User: How can a nanobody grip a largely helical site where nonpolar side chains lie among serines and charged groups? The target is an HxlR family transcriptional regulator from Actinomycetes.

Target sequence: MDVPDQVSEALTTCRLRDVLDRVGDKWSVLIMALLGDGPRRYSDLRRSIDGISQRMLTLTLRSLERDGLVIRTVTPTTPPRVDYELTPVGHTLSKEVSSLIQWSERHREYIGMSRRSYDAR

Starting nanobody: EVQLVESGGGLVQPGGSLTLSCAASGFTFELYRMAWYRQAPGKKRELVAGVSIPGDTNYMDSVKGRFTISRDNAKNSVYLQMNSLRAEDTAVYYCAAKFFAQSGYNYWGQGTLVTVSS

Predicted starting complex, target first:
């Protein structure tokens, strides 16, 4: 039956904001791209992402894990091995983000021409 | 505009070496898987070597130990070092790029001819 309008709107807003946060976050995109081919260690991710701080990598991975897009696996070796990989849902989001970026690449010249025309007014 | 431009092909004797290069422009190179394919006359195009976004490599069996693929994200380039060349390596070699999370290749180069002959 009906959910109160405030609760329904809040739930809808949270879901949209979560999606926008992922597609607009370059660190999340790069991590999803690197994990697309299988599990990676934390140190491998850090080394593969130019310019990312340890703090930012950790925060981004936690956010992706909290959203169920990435799973963190600890293997109890000496020292412990920590791996990250995309969940099945994470792979589906990665595909959607990939398609959006391709749209941007396909229309880069058009958008540039449009901006130049507008700015010349 | 997107371009993949191969170079380094030529005529070489059996047992010789060549280095193929592929210069990429017009796209965000570090988000693409890169590969070399080849096609001999009358045959289907076949995967020779690939390099993933984080840098993992894979090779077809007949070239393992003889060929090495590498990528340089700073130069937007991918390379194929070919050693111990054989007559059966004669083919047109193509550079290809596949965006992350896609199933098909987005871009192909025009190819560079490698001929291995006495």
């Amino acid at each position: 039956m009906d959910v109160p309008d405030q609760v329904s709107e809040a739930l809808t807003t949270c879901r949209l904001r979560d999606v926008l946060d992922r597609v607009g976050d370059k660190w999340s995109v790069l991590i999803m791209a690197l994990l697309g081919d299988g599990p990676r260690r934390y140190s491998d991710l850090r080394r593969s992402i130019d310019g990312i701080s340890q703090r930012m990598l950790t925060l981004t991975l936690r956010s992706l894990e909290r959203d169920g897009l990435v799973i963190r696996t600890v293997t109890p070796t000496t020292p412990p091995r920590v791996d990250y990989e995309l969940t099945p849902v994470g792979h589906t989001l990665s595909k959607e983000v990939s398609s959006l970026i391709q749209w941007s690449e396909r229309h880069r010249e058009y958008i540039g021409m449009s901006r130049r025309s507008y700015d010349a007014r | 505009e997107v371009q993949l431009v191969e170079s380094g092909g030529g005529l070489v004797q059996p047992g010789g070496s060549l280095t193929l290069s592929c210069a990429a422009s017009g796209f965000t190179f570090e988000l693409y898987r890169m590969a070399w394919y080849r096609q001999a006359p009358g045959k289907k195009r076949e995967l020779v070597a690939g390099v993933s976004i984080p840098g993992d490599t894979n090779y077809m069996d007949s070239v393992k130990g003889r060929f090495t693929i590498s990528r340089d994200n700073a130069k937007n380039s991918v390379y194929l070092q070919m050693n111990s060349l054989r007559a059966e390596d004669t083919a047109v070699y193509y550079c290809a790029a596949k965006f992350f999370a896609q199933s098909g290749y987005n871009y192909w180069g025009q190819g560079t001819l490698v001929t291995v002959s006495s």

Advisor: It has to cover the nonpolar surface while giving the polar groups partners. Every structure and binding effect here is computed rather than measured. Numbering runs sequentially along each chain, not by an antibody scheme.

At the start, F99 and F100 of the binder's CDR3 loop lie against target S98 and I101, while I53 and P54 of CDR2 cover target L34. Binder R33 and D56 form salt bridges with target D37 and R40, respectively, and T28 and Y32 of CDR1 hydrogen-bond to target E105.

User: With N106P, is binding tightened or loosened?

Advisor: Greatly loosened, by the look of the prediction. N106 in CDR3 only grazes target Q102, yet the proline variant has no reliable binding pose. Proline restricts the backbone and removes its amide hydrogen, which may distort the loop.

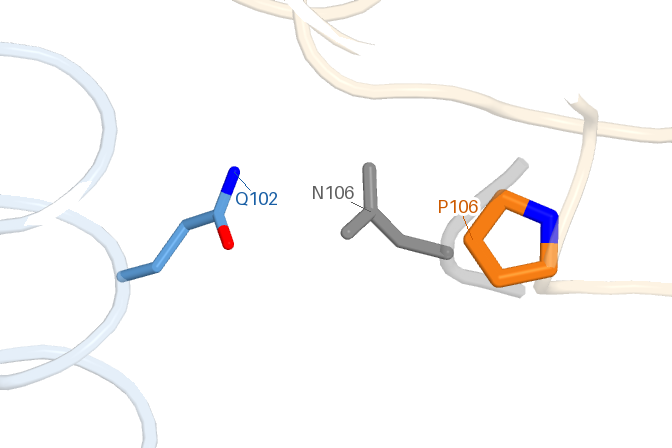
N106P near target Q102, with the old side chain gray, the new one orange and target residues blue. Each close-up shows one of several predicted models, with close polar atoms joined by dashes; only those that persist from model to model count as bonds in the text.

User: Would a variant with R33K and A101M outcompete the starting design?

Advisor: No, it is predicted to lose. Lysine keeps the salt bridge to target D37, and methionine extends the contact with target S94 to H91 and K95. However, binder I53 loses target A33 and binder F100 loses target V29. That lost packing may outweigh the gain, though neither edit can be singled out.

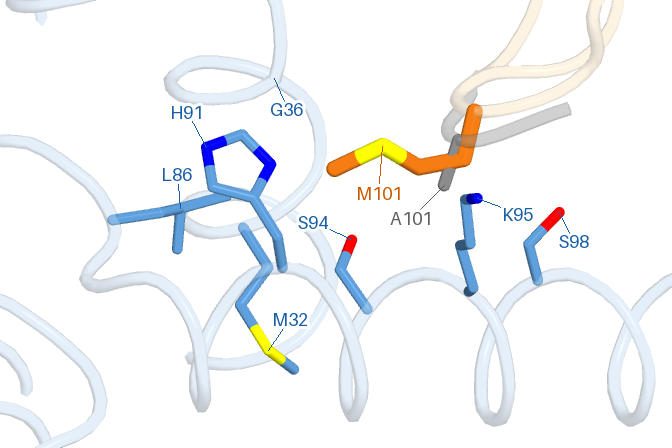
A101M among target H91, S94 and K95.

User: Is L31N an improvement or a regression?

Advisor: A predicted regression. L31 in CDR1 rests against target L30, and with asparagine the binder cannot be placed with confidence. A polar amide probably suits that leucine poorly.

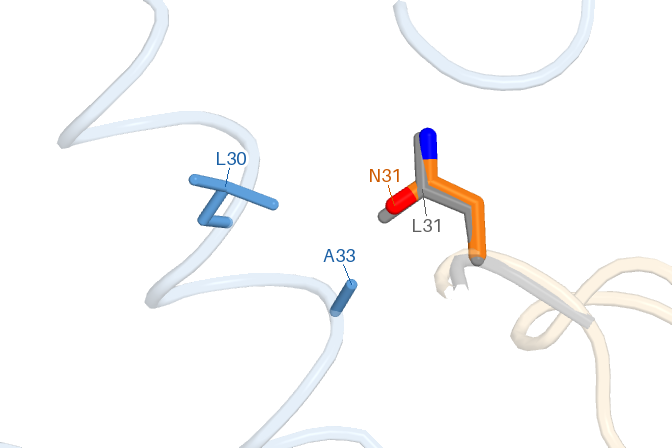
L31N laid onto the earlier pose, beside target L30 and A33.

User: True or false: S52N would favor binding.

Advisor: True, as modelled, and this becomes the best design so far. S52 in CDR2 hardly reaches target D37, whereas the longer asparagine settles against it. The extra reach seems to matter more than the contact binder I53 loses with target A33.

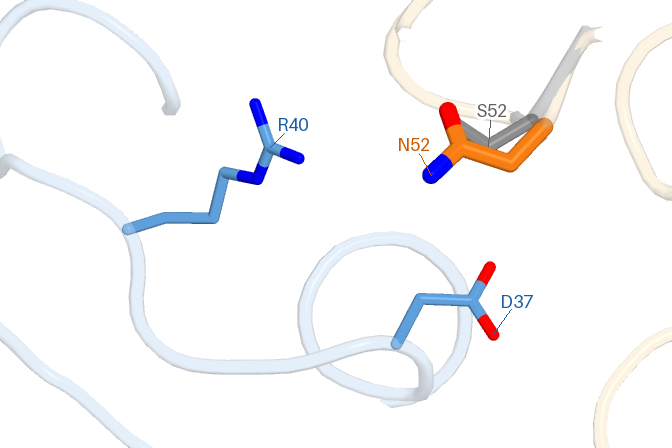
S52N beside target D37 and R40.

User: With S52N carried forward, would a variant adding P54L and A101G be preferred?

Advisor: No, the best design so far is expected to bind far better. There, P54 touches target L34 and R40, and A101 touches target S94 and K95. The variant finds no dependable pose. Both edits free the backbone, so floppier loops are a possible cause.

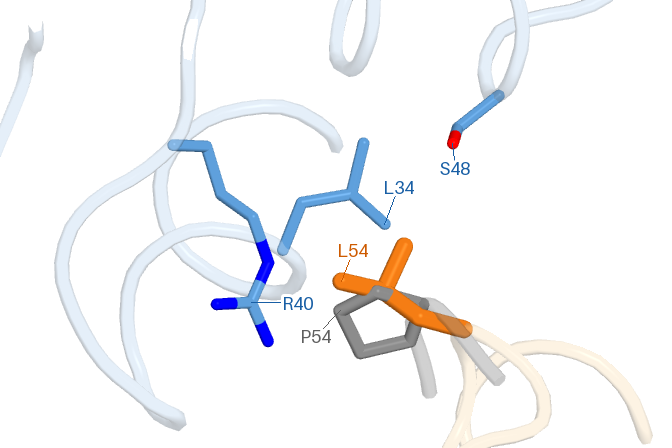
P54L near target L34, R40 and S48.

User: Is a variant with L31F and A101G going to bind worse?

Advisor: Yes, far worse in the prediction. Where leucine only brushes target L30 and A33, phenylalanine presses on both and on V29, and binder I53 gains packing too. Glycine, though, gives up alanine's hold on target S94 and K95. Either edit could be responsible, and added contacts do not guarantee a better design.

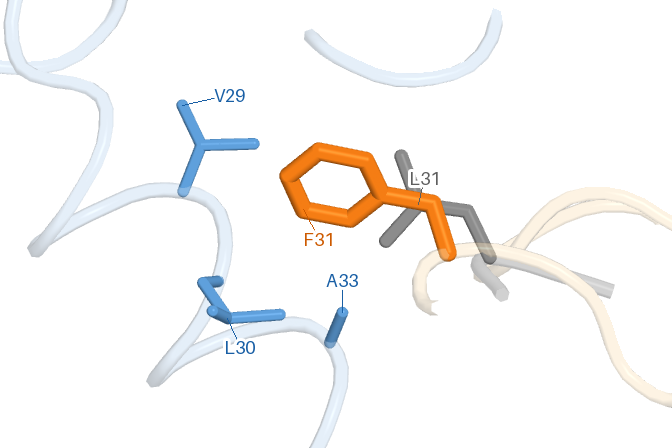
L31F beside target V29, L30 and A33.

User: Do R33N and P54R together tighten or loosen binding?

Advisor: They loosen predicted binding sharply. The variant has no convincing pose. Asparagine cannot replace the salt bridge to target D37, and the new arginine brings positive charge toward target R40, so both edits may contribute.

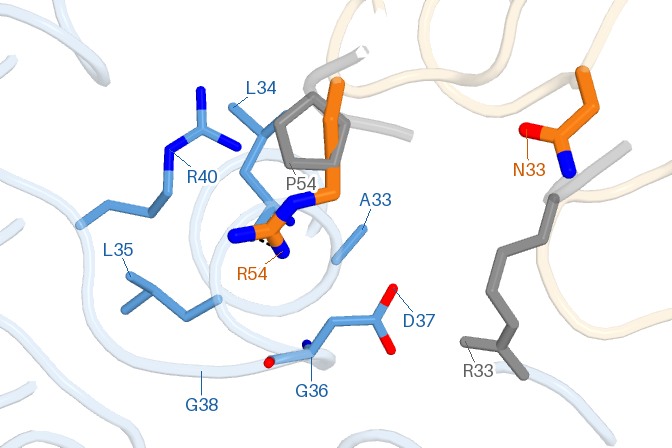
P54R and R33N around target L34, D37 and R40.

User: Would a variant with E30R and G104D outcompete the best design so far?

Advisor: Yes, the prediction says it would, and both edits are kept. E30 in CDR1 has no lasting target contact, while arginine lies against target L30. Position 104 in CDR3 makes no steady contact before or after, and binder T28 loses a hydrogen bond to target E105. The new packing may help, as may positive charge near target D50, but the two edits' effects cannot be separated.

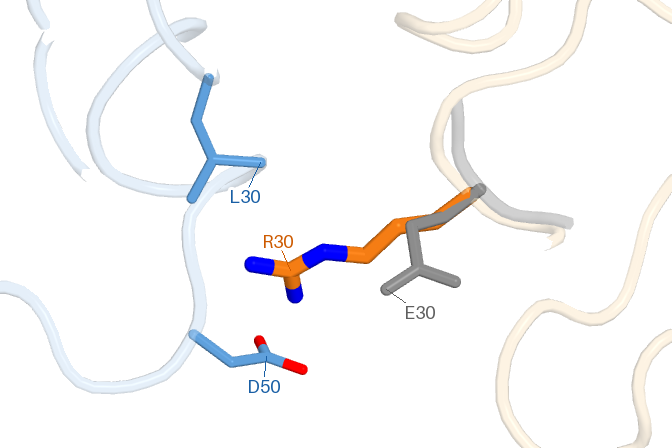
E30R near target L30 and D50.

User: On that background, is N106W an improvement or a regression?

Advisor: A large regression, as computed. The light touch on target Q102 disappears and the binder shifts. Binder R30 gains a salt bridge to target D50, but CDR2 loses its hydrogen bond to target D37, its proline contact with target L34 and its salt bridge to target R40. The bulky ring may force this rearrangement.

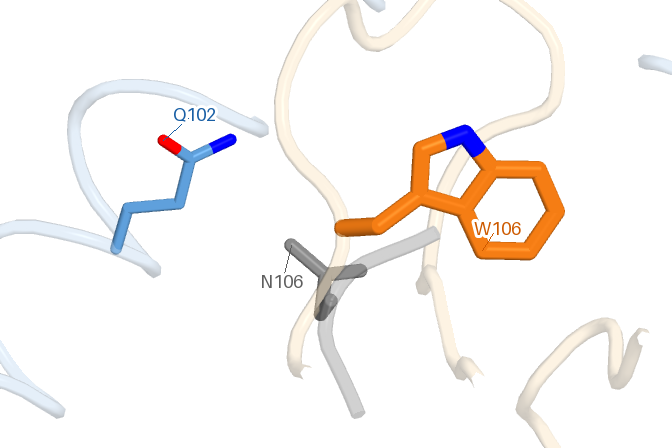
N106W near target Q102.

User: True or false: N52K with F100Y would favor binding.

Advisor: False; the pair is predicted to disfavor it strongly. N52 hydrogen-bonds to target D37, and F100 nestles among target V29, A33, S98 and I101. With both replaced, no trustworthy pose emerges. Lysine may be too long despite its complementary charge, or tyrosine's hydroxyl may be costly to bury.

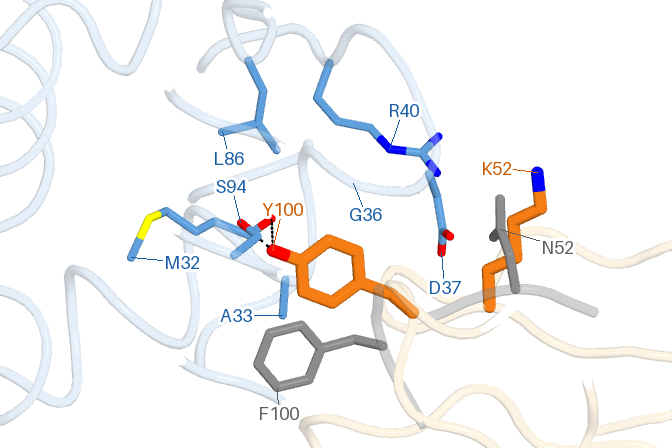
F100Y and N52K with target A33, D37, R40 and S94.

User: Would a variant with T28F and N52E be preferred for engaging the target?

Advisor: No, its modelled binding is much weaker, and its placement is uncertain. T28 only skims target E105, whereas N52 bonds to target D37. Glutamate could repel that aspartate, although the phenylalanine may also hurt.

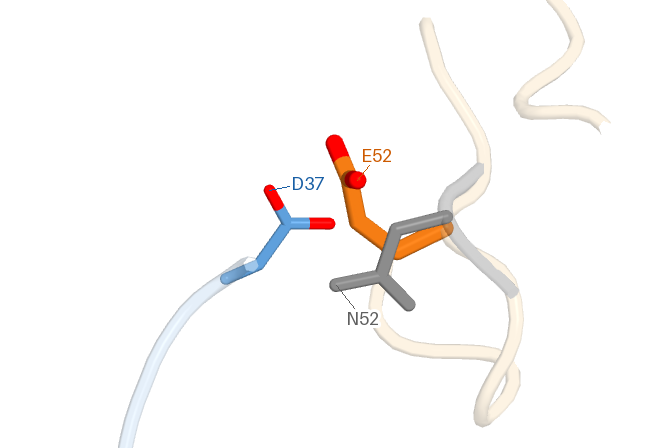
N52E laid onto the earlier pose, beside target D37.

User: Is the N106F variant going to bind worse?

Advisor: Yes, it is expected to be far worse. The ring makes fuller contact than asparagine, lying against target Q102 and E105, but the binder moves. Its N52 loses the bond to target D37, its P54 leaves target L34, and its F99 leaves target S98. As with tryptophan, bulk here seems to unseat contacts elsewhere.

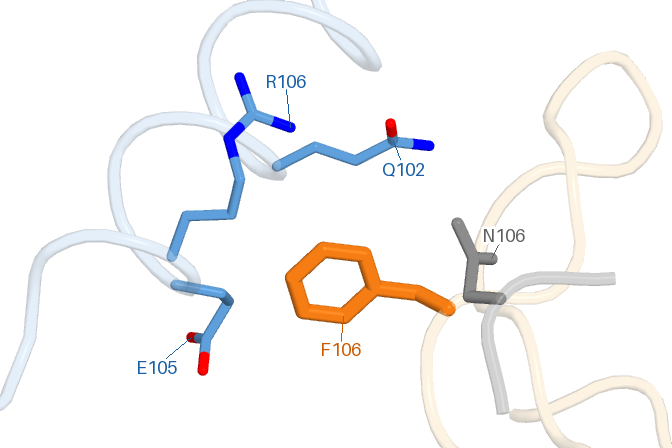
N106F beside target Q102, E105 and R106.

User: With F99Y, is binding tightened or loosened?

Advisor: Loosened, going by the prediction. Both rings touch target S98, I101 and Q102. Binder Q102 stops packing against target Q102, while binder T28 regains hydrogen bonds to target E105. These contacts do not clearly explain the decline.

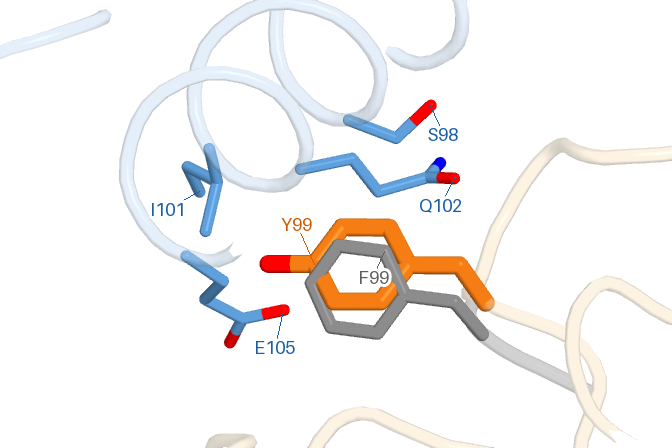
F99Y among target S98, I101, Q102 and E105.

User: Would the N106S variant outcompete the best design so far?

Advisor: Plausibly not; they are predicted to be evenly matched, so N106 stays. Serine turns a glancing contact with target Q102 into a hydrogen bond, and binder T28 gains one to target E105. Such bonds may do little more than replace bonds to water.

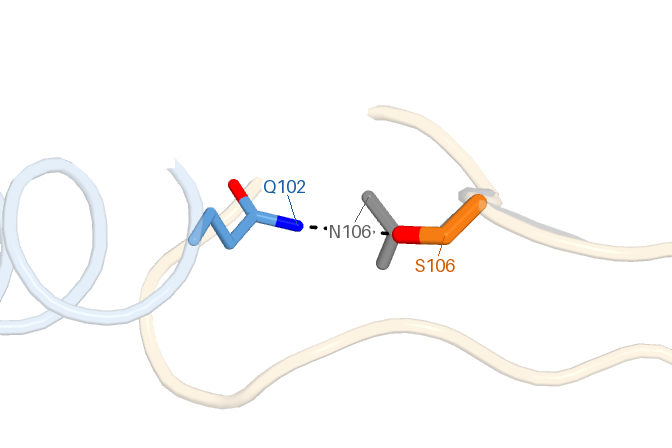
N106S beside target Q102.

User: Is I53T an improvement or a regression?

Advisor: A steep regression in predicted binding. Isoleucine covers target A33 and L34, whereas threonine hydrogen-bonds to target D37 and R40 in a shifted pose. Binder N52 and D56 lose their bonds to those same residues. A nonpolar side chain here probably keeps CDR2 in register.

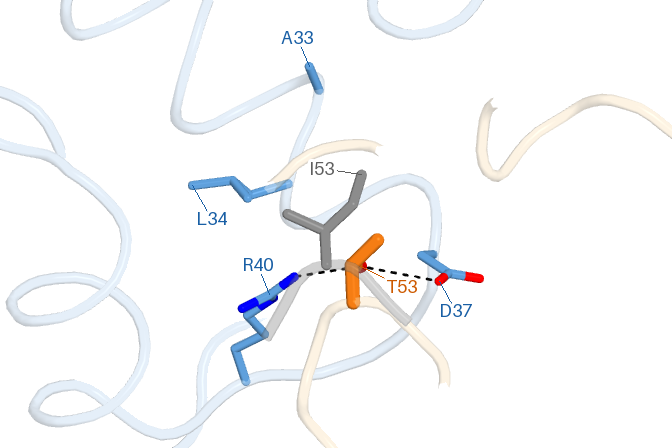
I53T with target A33, L34, D37 and R40.

User: True or false: D56P would favor binding.

Advisor: False; computed binding falls a long way, with no well-defined pose. Proline removes the charge that pairs with target R40 and may also bend CDR2.

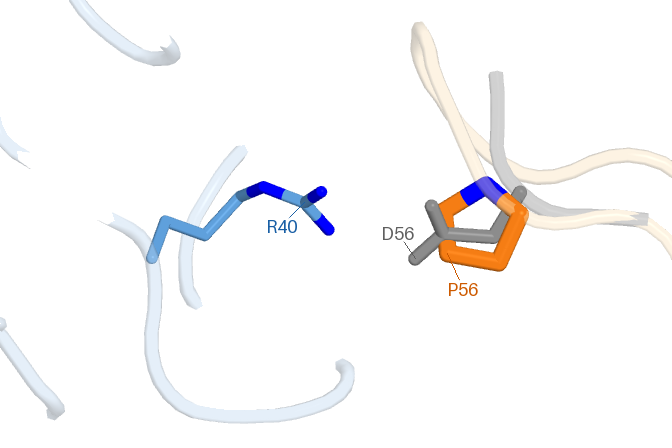
D56P laid onto the earlier pose, near target R40.

User: Would a variant with I53M and F100I be preferred?

Advisor: No, the best design so far is predicted to bind much better. Its I53 and F100 both meet the patch around target A33, and the variant cannot be placed reliably. Both replacements are nonpolar, which suggests that shape matters at one or both positions.

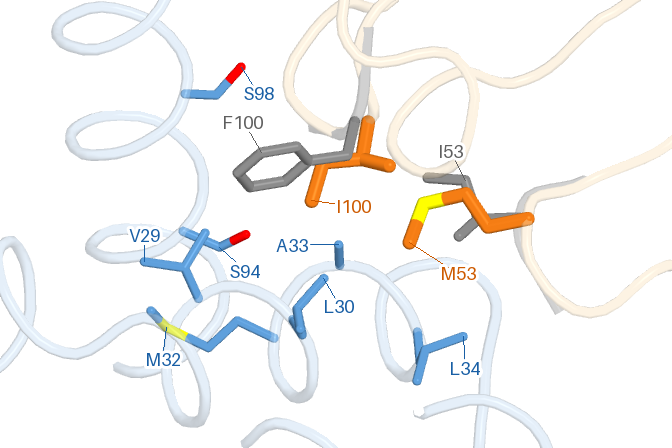
F100I and I53M laid onto the earlier pose, with target V29, A33, L34 and S98.

User: Is the F99L variant going to bind worse?

Advisor: No, better according to the prediction, and the edit is kept. Leucine retains the contacts with target S98, I101 and Q102. Binder F100 now also reaches target S94 and V97, and the backbone of binder G26 hydrogen-bonds to target R108. The smaller side chain may let its neighbor seat more closely.

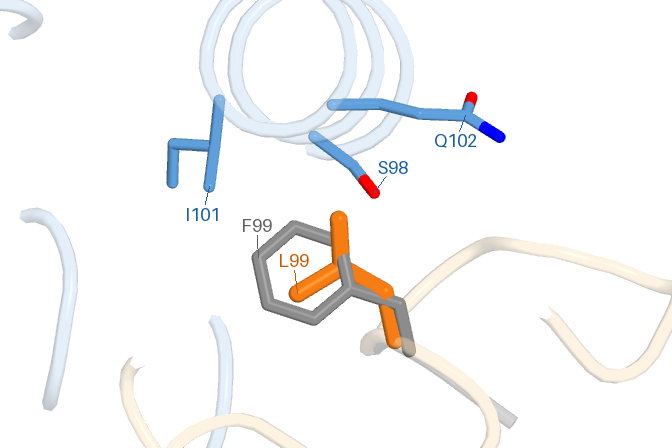
F99L against target S98, I101 and Q102.

User: With P54L alone added to that design, is binding tightened or loosened?

Advisor: Loosened, as modelled, so proline stays. Leucine touches the same target residues, L34 and R40, so the contacts offer no explanation. Proline's rigidity may help shape CDR2.

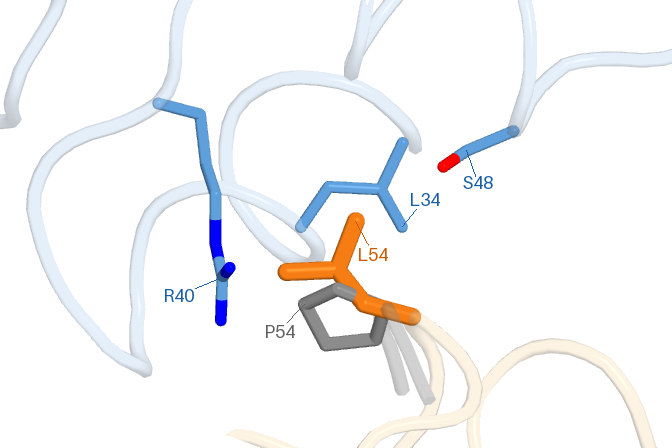
P54L beside target L34, R40 and S48.

User: Which design is best overall, and what does this target want from a binder?

Advisor: The best carries E30R, S52N, F99L and G104D. It is predicted to bind far better than the start, with a confidently modelled interface.

Final nanobody: EVQLVESGGGLVQPGGSLTLSCAASGFTFRLYRMAWYRQAPGKKRELVAGVNIPGDTNYMDSVKGRFTISRDNAKNSVYLQMNSLRAEDTAVYYCAAKLFAQSDYNYWGQGTLVTVSS

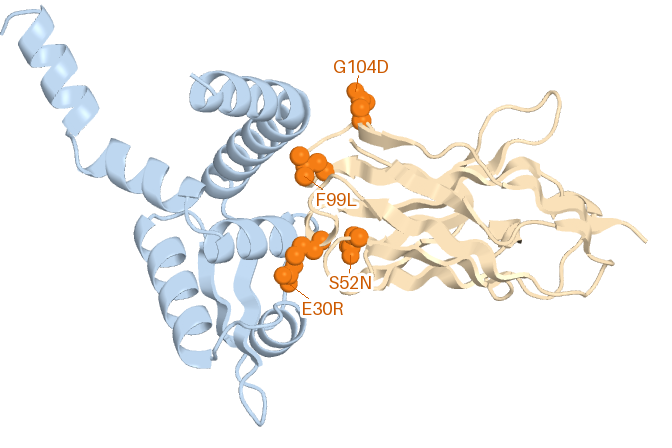
The final complex, with the target pale blue, the binder pale orange and side chains that differ from the start as orange spheres.

The predictions favor a closely fitted nonpolar core. Binder F100 sits among target V29, A33, V97 and I101, flanked by A101 and by leucine rather than an aromatic ring at 99. Binder L31 covers target L30, while I53 and a rigid P54 cover target L34.

Around that core, they favor matched polar partners: binder R33 and N52 for target D37, binder D56 for target R40, and binder Y32, Y107 and the T28 backbone for target E105. Binder R30 and D104 are supported only as a pair, and the case for keeping R33, F100 and A101 rests on their contacts and on combined edits.

Binder position 106 does best small and polar. The predictions argue against aromatic bulk there, proline at 56 or 106, and polar replacements at 31 or 53. New contacts tend to be a poor trade when they shift the binder off those it already has.